Client: The target is cell division protein BolA, from Cellvibrionales; the sequence may be one domain of it.
Target sequence: MSIDEIRALLELRFPATYIDVKYIGNQYLITVVDDKFVGKKPVQRQQLVYSALKQAIMCGTIHAVQIKTFSKNEWQQYTSNMG
Starting binder, a minibinder: SLEERLKKVNDLENEYAKKKLSGIKRLKLIKFFNSIRDMLKIVDEGGDDYEGFFPFLGFENEKELEEFKKAAKKYLVEEEIDLKELLKVFLKNQ

The predicted pose of the binder on its target:
């Protein structure tokens, strides 16, 4: 499954948000920045992302994926600390 | 260090990504590896919320859950076992 196809699946679930998809080290690295995550615990955030990817994982087109989730505020703080 | 532990998680996940697995088992392993990464980060930050992942991992009964809980603490907090040993406990009942 291409990076663009994965991004499109995520955009259906998280419209009007920042989504980054990379393929690194034989794994997909997925970053989702969406305020739906505000007030949600890490496990709840993961569940939201898996609902978008479940079919691709089940049919074998995604073998390994790392998931990072941020609110917009968390993302701003995260990127500021990378500087 | 957290970075060294996360690298070992990523390396072991790469081993399993190469295996021929059912879709159900693949999903369970993806959930396991992402949960372990998040639990390691929680413990490194001094948080206590890592046990919230255990119901998400799909244990069939309380005995399996308690066995995994004990092993997970030994891996995450006490550093008495390695990730391969924890994964073995996880897969024993899957």
């Amino acid at each position: 499954m291409s990076i663009d196809e994965i991004r499109a699946l995520l955009e259906l679930r998280f419209p009007a948000t920042y989504i980054d998809v990379k393929y690194i080290g034989n794994q997909y690295l997925i970053t989702v920045v969406d305020d739906k995550f505000v007030g949600k615990k890490p496990v709840q955030r993961q569940q939201l992302v898996y609902s978008a990817l479940k079919q691709a994982i089940m049919c074998g087109t995604i073998h390994a994926v790392q998931i990072k989730t941020f609110s917009k505020n968390e993302w701003q703080q995260y990127t500021s600390n990378m500087g | 260090s957290l970075e060294e532990r996360l690298k070992k998680v990523n390396d072991l996940e790469n081993e399993y990504a190469k295996k021929k697995l059912s879709g159900i088992k693949r999903l369970k392993l993806i959930k396991f590896f992402n949960s372990i990464r998040d639990m390691l980060k929680i413990v490194d930050e001094g948080g206590d919320d890592y046990e919230g992942f255990f119901p998400f991992l799909g244990f069939e009964n309380e005995k399996e859950l308690e066995e995994f809980k004990k092993a997970a603490k030994k891996y995450l907090v006490e550093e008495e076992i390695d990730l391969k040993e924890l994964l073995k406990v996880f897969l024993k009942n899957q």
Every structure and every change in binding discussed here is computed; none has been measured.

Client: Take the binder's Glu13 to Thr in helix 1, made together with Phe53 to Val in helix 3. Can this pair be regarded as beneficial for engagement of the target?

Consultant: No, it is predicted to be detrimental, so the starting design remains the incumbent. Glu13 rests against the target's Ala64, whereas Thr13 lies against Gln27 instead. Phe53 covers the target's Pro42 and Val43, and Val53 keeps only Val43. The binder's Asn34 also loses its contact with Ile67. A likely factor is that valine is smaller than phenylalanine and covers less, but the two substitutions can't be separated.

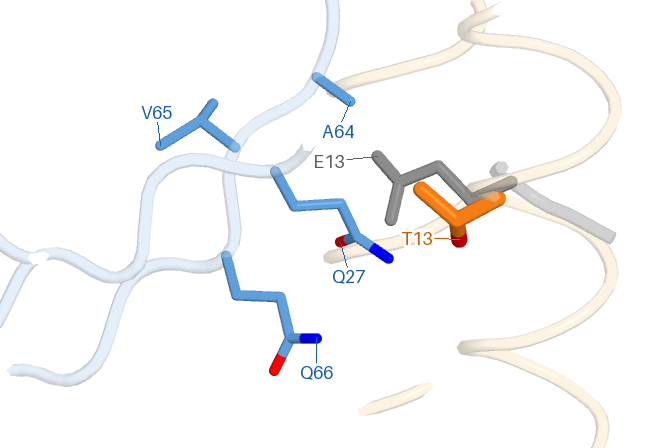
Glu13 to Thr, with the old side chain in gray, the new one in orange and the target's Gln27, Ala64, Val65 and Gln66 in blue. Each close-up shows one of several predicted models, with close polar atoms joined by dashes; the text follows the consensus of the predictions, so the two can differ.

Client: Next, Lys31 to Met in helix 2, with Ala71 to Val in helix 4. Is binding gained or reduced?

Consultant: Gained, according to the prediction, and both substitutions are carried forward in a new incumbent. Lys31 lies against the target's Tyr50, and Met31 keeps that contact. Uncharged methionine probably suits the aromatic ring at least as well as lysine does. Residue 71 has no steady target contact before or after, so the contacts give it no clear role. Arg26 of the binder also gains a side-chain hydrogen bond to the backbone of His63.

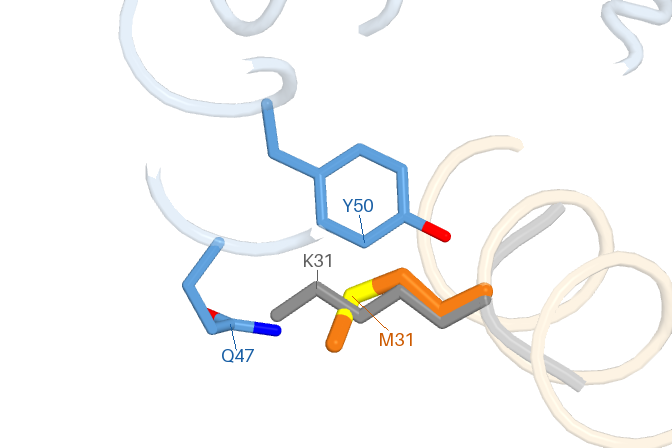
Lys31 to Met, shown with the target's Gln47 and Tyr50.

Client: On that incumbent, Asn14 to Lys in helix 1 and Met31 to Gln in helix 2. Would this variant be a stronger or a weaker candidate for binding the target?

Consultant: Much weaker, on the prediction, and the incumbent stays. Asn14 hydrogen-bonds to the target's Gln27 and rests against it, while Met31 covers Tyr50. With both replaced, the model no longer settles on a dependable complex, so there are no new contacts to interpret. Lysine is longer than asparagine and charged, and glutamine is more polar than methionine. Either change could contribute.

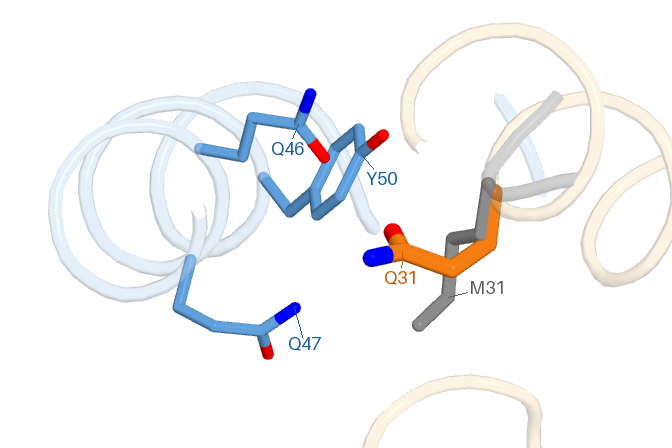
Met31 to Gln, with the variant laid onto the earlier design's pose, near the target's Gln46, Gln47 and Tyr50.

Client: Glu13 to Gln in helix 1, with Phe56 to Tyr in the loop after helix 3. Can that be regarded as beneficial?

Consultant: Yes, it is predicted to be beneficial, and the incumbent now carries Gln13 and Tyr56 as well. Glu13 touches only the target's Ala64. Gln13 keeps that contact, adds Gln27, and makes a side-chain hydrogen bond to the backbone of Val65. Losing the negative charge while staying polar may help here. Tyr56 stays against Val43 and Gln47, just as Phe56 does, so its share is unclear. Arg26 now hydrogen-bonds to the backbone of Ile57 and Met58 rather than His63, and Arg37 gives up its bond to the backbone of Val65.

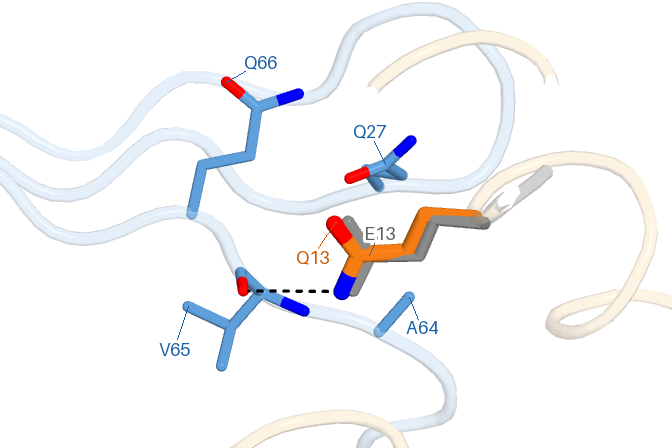
Glu13 to Gln, shown with the target's Gln27, Ala64, Val65 and Gln66.

Client: Ala17 to Lys in helix 1 and Arg26 to Gln in helix 2. Is binding gained or reduced?

Consultant: Reduced, and by a wide margin in the prediction; the incumbent stays. Ala17 hydrogen-bonds to the target's His63 through its own backbone. Arg26 bonds to the backbone of Ile57 and Met58 and lies against Ile57 and His63. The double variant gives no trustworthy arrangement, so the fate of those contacts is unknown. One possible reason is that a long, charged lysine fits poorly where a small alanine sits.

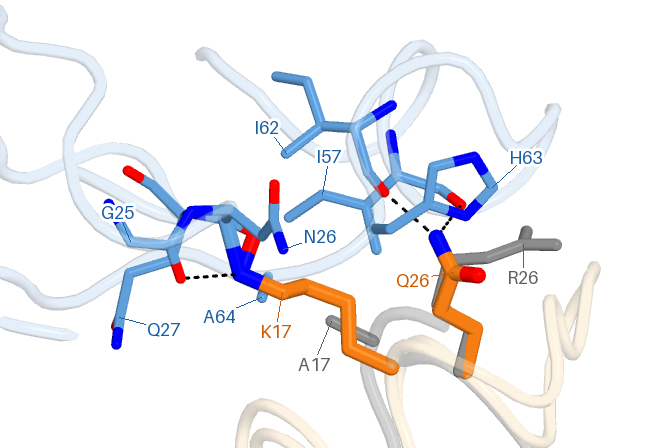
Arg26 to Gln and Ala17 to Lys, near the target's Gly25, Asn26, Gln27, Ile57, Ile62, His63 and Ala64.

Client: Two conservative changes in helix 2: Ile24 to Val and Arg37 to Lys. Would this be a stronger or a weaker candidate?

Consultant: Far weaker, it seems from the prediction, and the incumbent is unchanged. Val24 still reaches the target's Met58, as Ile24 does. Arg37 lies firmly against Gln66, while Lys37 only grazes Gln66 and Gln27. Asn34 also loses its contact with Ile67. These changes look modest beside so large a predicted drop, so the contacts don't fully explain it.

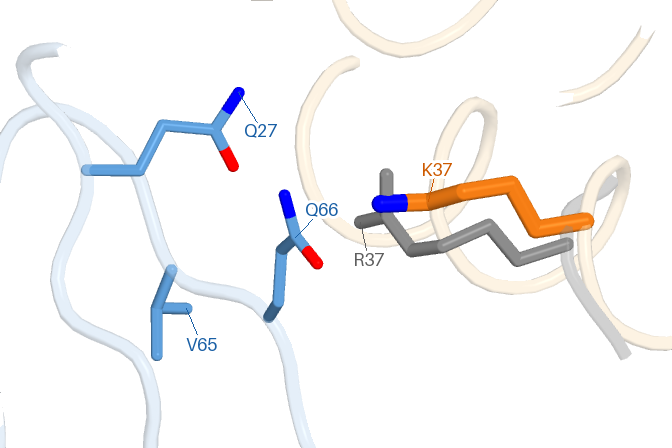
Arg37 to Lys, shown with the target's Gln27, Val65 and Gln66.

Client: Also in helix 2, Arg26 to Gln with Arg37 to Glu. Can this be regarded as beneficial for engagement?

Consultant: No, the prediction is strongly detrimental, and the incumbent holds. Gln26 stays against the target's Ile57 and His63, but swaps the hydrogen bonds to the backbone of Ile57 and Met58 for one to the backbone of His63. Glu37 merely grazes Gln66, which Arg37 covers properly. Gln13 loses its contact with Gln27 and its bond to Val65. Several new contacts form nearby, including one from Asn10 to Gln27, yet they don't appear to compensate. Reversing the charge at position 37 may matter, though the pair doesn't isolate it.

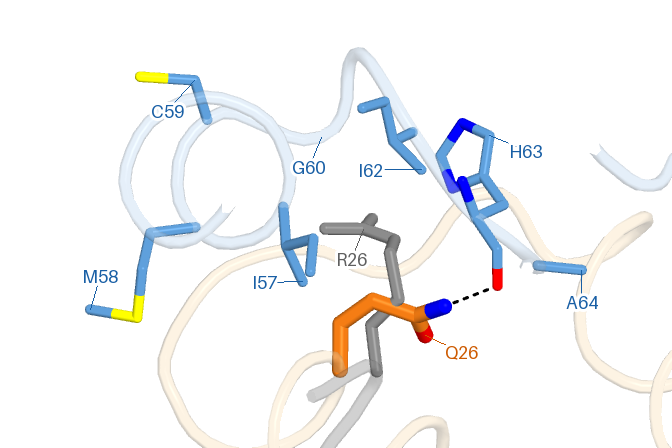
Arg26 to Gln, shown with the target's Ile57, Met58, Cys59, Gly60, Ile62, His63 and Ala64.

Client: Asn14 to Gln in helix 1 and Asn34 to Asp in helix 2. Is binding gained or reduced?

Consultant: Sharply reduced, by prediction, so neither is adopted. Gln14 keeps its hydrogen bond to the backbone of the target's Gly25 but loses Gln27 altogether. Asn34 bonds to Tyr50 and to the backbone of Val65 and Ile67, and its own backbone bonds to Gln46. Asp34 retains only the Tyr50 bond and rests against that residue. Aspartate is nearly the same size as asparagine, so its negative charge is the likelier problem there.

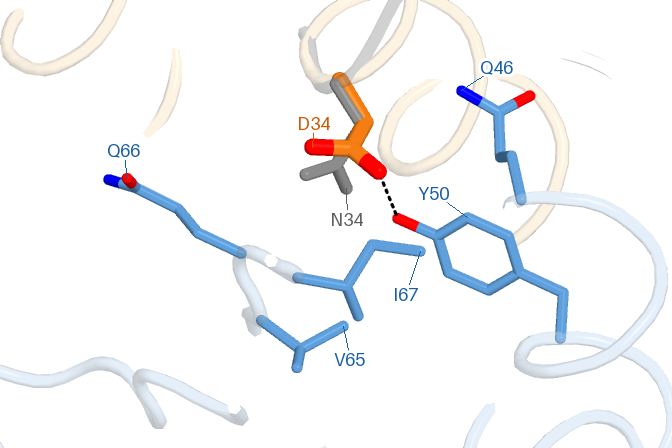
Asn34 to Asp, shown with the target's Gln46, Tyr50, Val65, Gln66 and Ile67.

Client: Ala17 to Thr in helix 1, with Gly52 to Ile in helix 3. Would the variant be stronger or weaker?

Consultant: Weaker, it seems from the prediction, and the incumbent remains. Ala17's backbone hydrogen bond to the target's His63 disappears, and Thr17 only skims Asn26 and Ala64. Ile52 does gain contact with Lys41 and Val43, where Gly52 has little. Elsewhere, Gln13 loses its bond to Val65 and Asn34 its contact with Ile67. The bulkier side chain at position 17 may disturb a close fit, but the added contact at position 52 shows that more surface doesn't guarantee a better prediction.

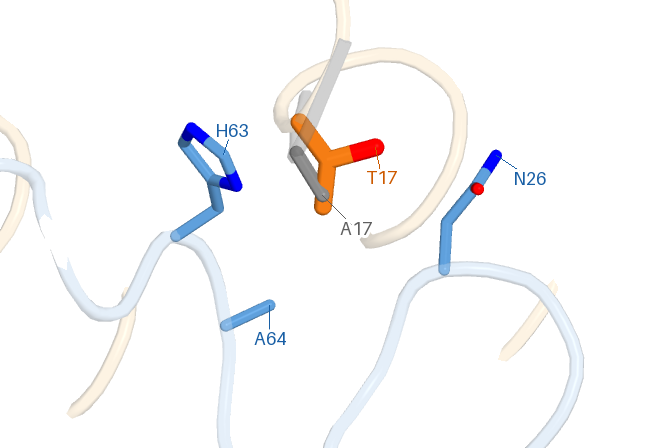
Ala17 to Thr, shown with the target's Asn26, His63 and Ala64.

Client: Ser35 to Ala and Asp38 to Ser, both in helix 2. Can this be regarded as beneficial?

Consultant: Yes, beneficial in the prediction, and both join the incumbent. Ser38 keeps the hydrogen bond that Asp38 makes to the target's Gln46, now without a negative charge. Position 35 only grazes Gln46 either way. Phe53 of the binder additionally comes to rest against Gln46. The bond evidently doesn't need a charged partner, though the gain can't be assigned to one substitution.

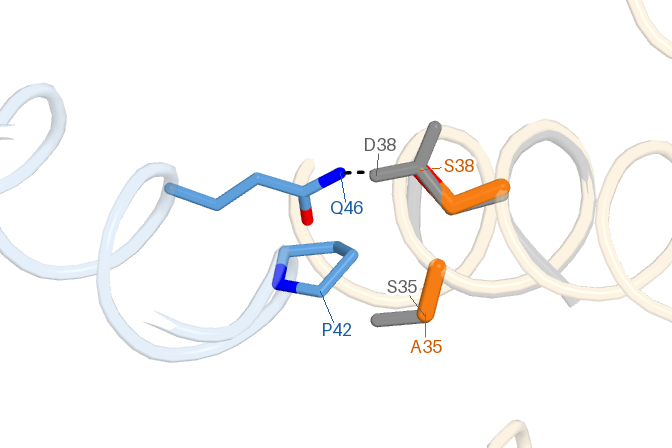
Asp38 to Ser and Ser35 to Ala, shown with the target's Pro42 and Gln46.

Client: Ile30 to Ser and Asn34 to Asp, again in helix 2. Is binding gained or reduced?

Consultant: Reduced, with a large predicted loss, so the incumbent stays. Ile30 lies among the target's Tyr50, Ile57, Ala64 and Val65. Ser30 keeps Tyr50 and gains hydrogen bonds, but gives up the contacts with Ile57 and Ala64. Asp34 still bonds to Tyr50 and the backbone of Ile67, but not to that of Val65. A small polar serine is probably a poor replacement for a greasy side chain at position 30.

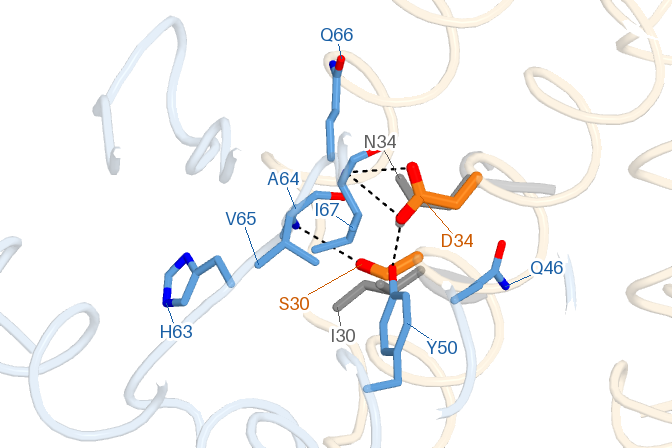
Asn34 to Asp and Ile30 to Ser, near the target's Gln46, Tyr50, His63, Ala64, Val65, Gln66 and Ile67.

Client: Arg26 to Lys in helix 2 with Phe53 to Asn in helix 3. Stronger or weaker?

Consultant: Neither; the prediction makes it roughly equivalent, so the incumbent is kept. Lys26 loses Arg26's hydrogen bonds to the backbone of Ile57 and Met58 and only skims Ile57, Gly60 and His63. Asn53 gives up the target's Pro42 and Gln46, but stays against Val43 and bonds to its backbone. Gains elsewhere, such as Ala17 against His63, may offset the losses. Lysine does at least preserve the positive charge at position 26.

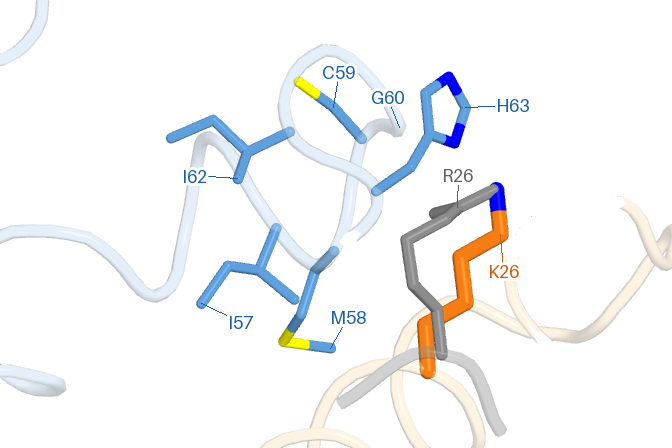
Arg26 to Lys, shown with the target's Ile57, Met58, Cys59, Gly60, Ile62 and His63.

Client: Ile24 to Asp and Leu27 to Trp, in helix 2. Beneficial or not?

Consultant: No, it is predicted to be heavily detrimental, and the incumbent stands. Ile24 rests against the target's Met58, which Asp24 hardly meets. Trp27 keeps Leu27's contacts with Lys54, Ile57 and Met58 and adds Tyr50, but Ile30 loses Tyr50 and Asn34 loses Ile67. A charged aspartate is a poor match for greasy Met58, which may be part of the reason.

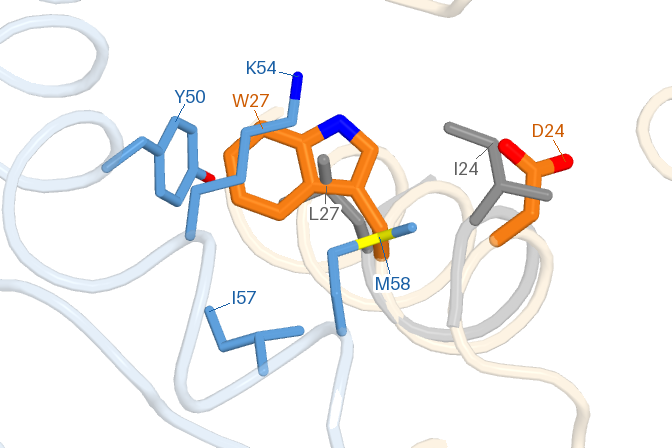
Leu27 to Trp and Ile24 to Asp, shown with the target's Tyr50, Lys54, Ile57 and Met58.

Client: Asn34 to His in helix 2 and Phe53 to Trp in helix 3. Is binding gained or reduced?

Consultant: Reduced, and severely, in the prediction; neither is carried forward. Asn34 holds its hydrogen bonds to the target's Tyr50, Val65 and Ile67, and Phe53 covers Pro42, Val43 and Gln46. The variant yields no reliable complex, so no replacement contacts can be described. Both new side chains are larger than the old ones, and crowding is a plausible cause.

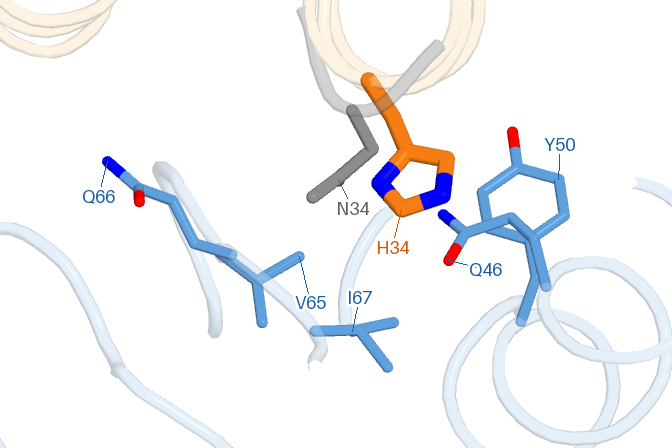
Asn34 to His, near the target's Gln46, Tyr50, Val65, Gln66 and Ile67.

Client: Ile30 to Arg in helix 2, with Tyr56 back to Phe in the loop. Would this be a stronger or a weaker candidate?

Consultant: Far weaker, by prediction, and the incumbent remains. The whole binder shifts on the target. Arg30 hydrogen-bonds to the backbone of Ile57 and Met58 and lies against Ile57 and Gly60, abandoning Tyr50, Ala64 and Val65. Phe56 moves from Val43 and Gln47 to Tyr50 and Lys54. Asn10 loses its bonds to Gln27 and Gln66. A long, charged arginine probably can't occupy the greasy setting that suits isoleucine.

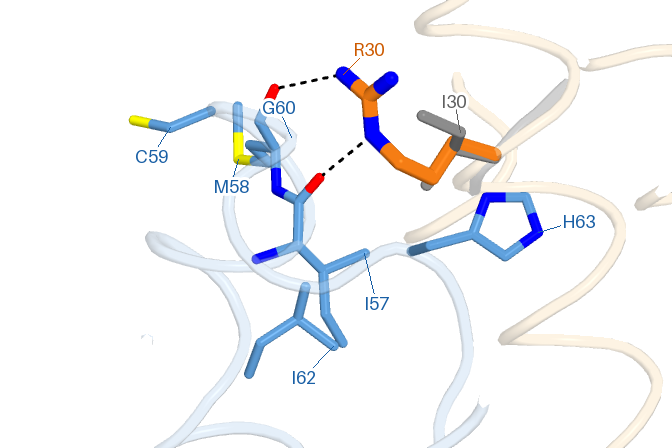
Ile30 to Arg, with the old binder laid onto the new pose, near the target's Ile57, Met58, Cys59, Gly60, Ile62 and His63.

Client: Gly23 to Glu at the start of helix 2 and Phe53 to Tyr in helix 3. Can this be regarded as beneficial?

Consultant: No, the prediction is again strongly detrimental, with the incumbent unchanged. Glu23 now lies against the target's Met58, while neighboring Ile24 loses that same residue. Tyr53 keeps Pro42 and Val43 but not Gln46. Gln13 also loses its bond to Val65. Placing a charged side chain beside Met58 may be unfavorable, but the pair leaves the cause open.

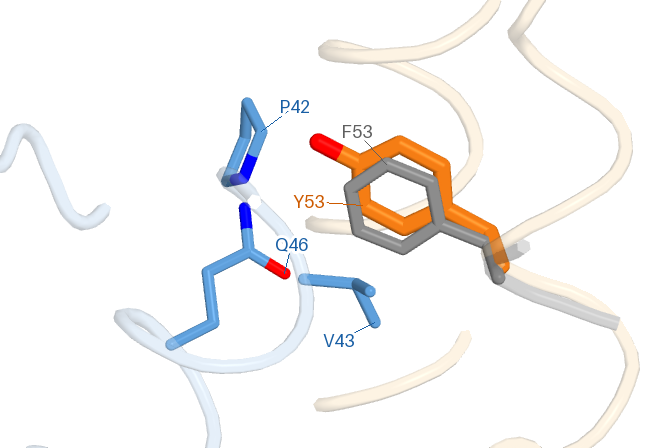
Phe53 to Tyr, shown with the target's Pro42, Val43 and Gln46.

Client: Ile30 to Phe and Ser38 to Pro, both in helix 2. Is binding gained or reduced?

Consultant: Reduced, by a large predicted margin, so the incumbent is retained. Phe30 stays against the target's Tyr50, Ile57 and Val65 and reaches Ile67, but loses Ala64. Pro38 only grazes Gln46, where Ser38 makes a hydrogen bond. Proline has no hydroxyl with which to keep that bond, a likely part of the loss.

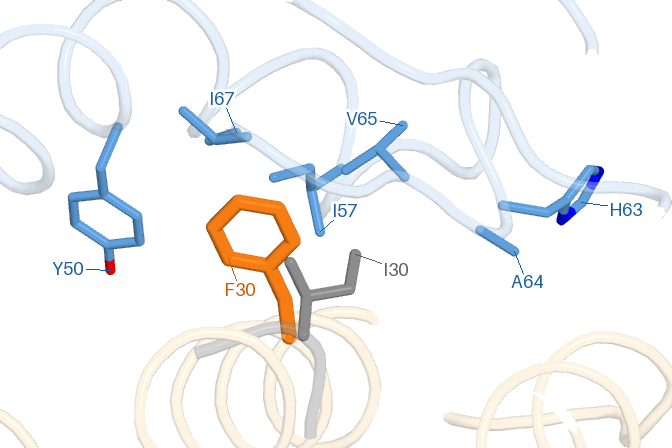
Ile30 to Phe, shown with the target's Tyr50, Ile57, His63, Ala64, Val65 and Ile67.

Client: Which design stands as the best, then?

Consultant: The incumbent with Gln13, Met31, Ala35, Ser38, Tyr56 and Val71. It is predicted to bind far better than the starting design, with a confidently modelled interface.
Best design: SLEERLKKVNDLQNEYAKKKLSGIKRLKLIMFFNAIRSMLKIVDEGGDDYEGFFPYLGFENEKELEEFKKVAKKYLVEEEIDLKELLKVFLKNQ

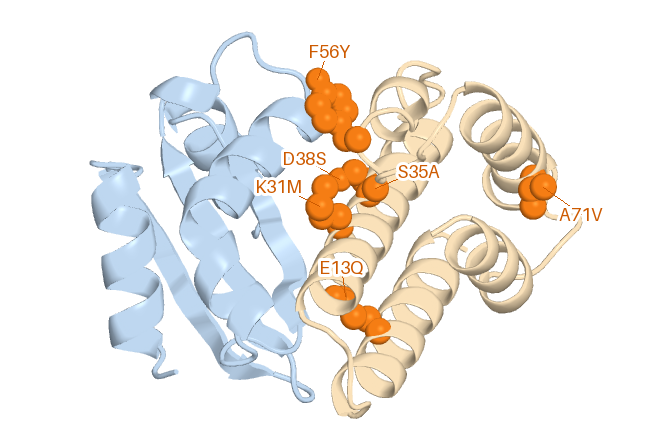
The whole complex, target in pale blue and binder in pale orange, with the side chains that differ from the start as orange spheres.

Client: What does this target want from a binder?

Consultant: The predictions favor a greasy center in helix 2, flanked by precise polar contacts. Ile24, Leu27 and Ile30 meet the target's Met58, Ile57, Lys54, Tyr50, Ala64 and Val65. At position 30, serine, arginine and phenylalanine all accompany large predicted losses, which favors a mid-sized greasy side chain. Met31 suits Tyr50.

Asn34 looks the most exacting: aspartate, in two pairings, and histidine all coincide with large losses. Asn14 also looks worth keeping, since lysine and glutamine both fare badly in their pairs. At position 13, an uncharged polar glutamine is favored, and at position 38, serine serves Gln46 better than proline does.

Arginine is the safest choice at position 37. At position 26, a positive charge seems sensible: lysine appears in a neutral pair, glutamine only in poor ones. Position 17 favors a small alanine. Phe53 suits Pro42 and Val43, though asparagine is tolerated in one pair, while valine, tryptophan and tyrosine appear in losing ones.

What to avoid, then, is charge near Met58, bulk at position 17, and trading Asn34's hydrogen bonds for anything else. Because every candidate pairs two substitutions, each of these lessons is a lean, not a proof.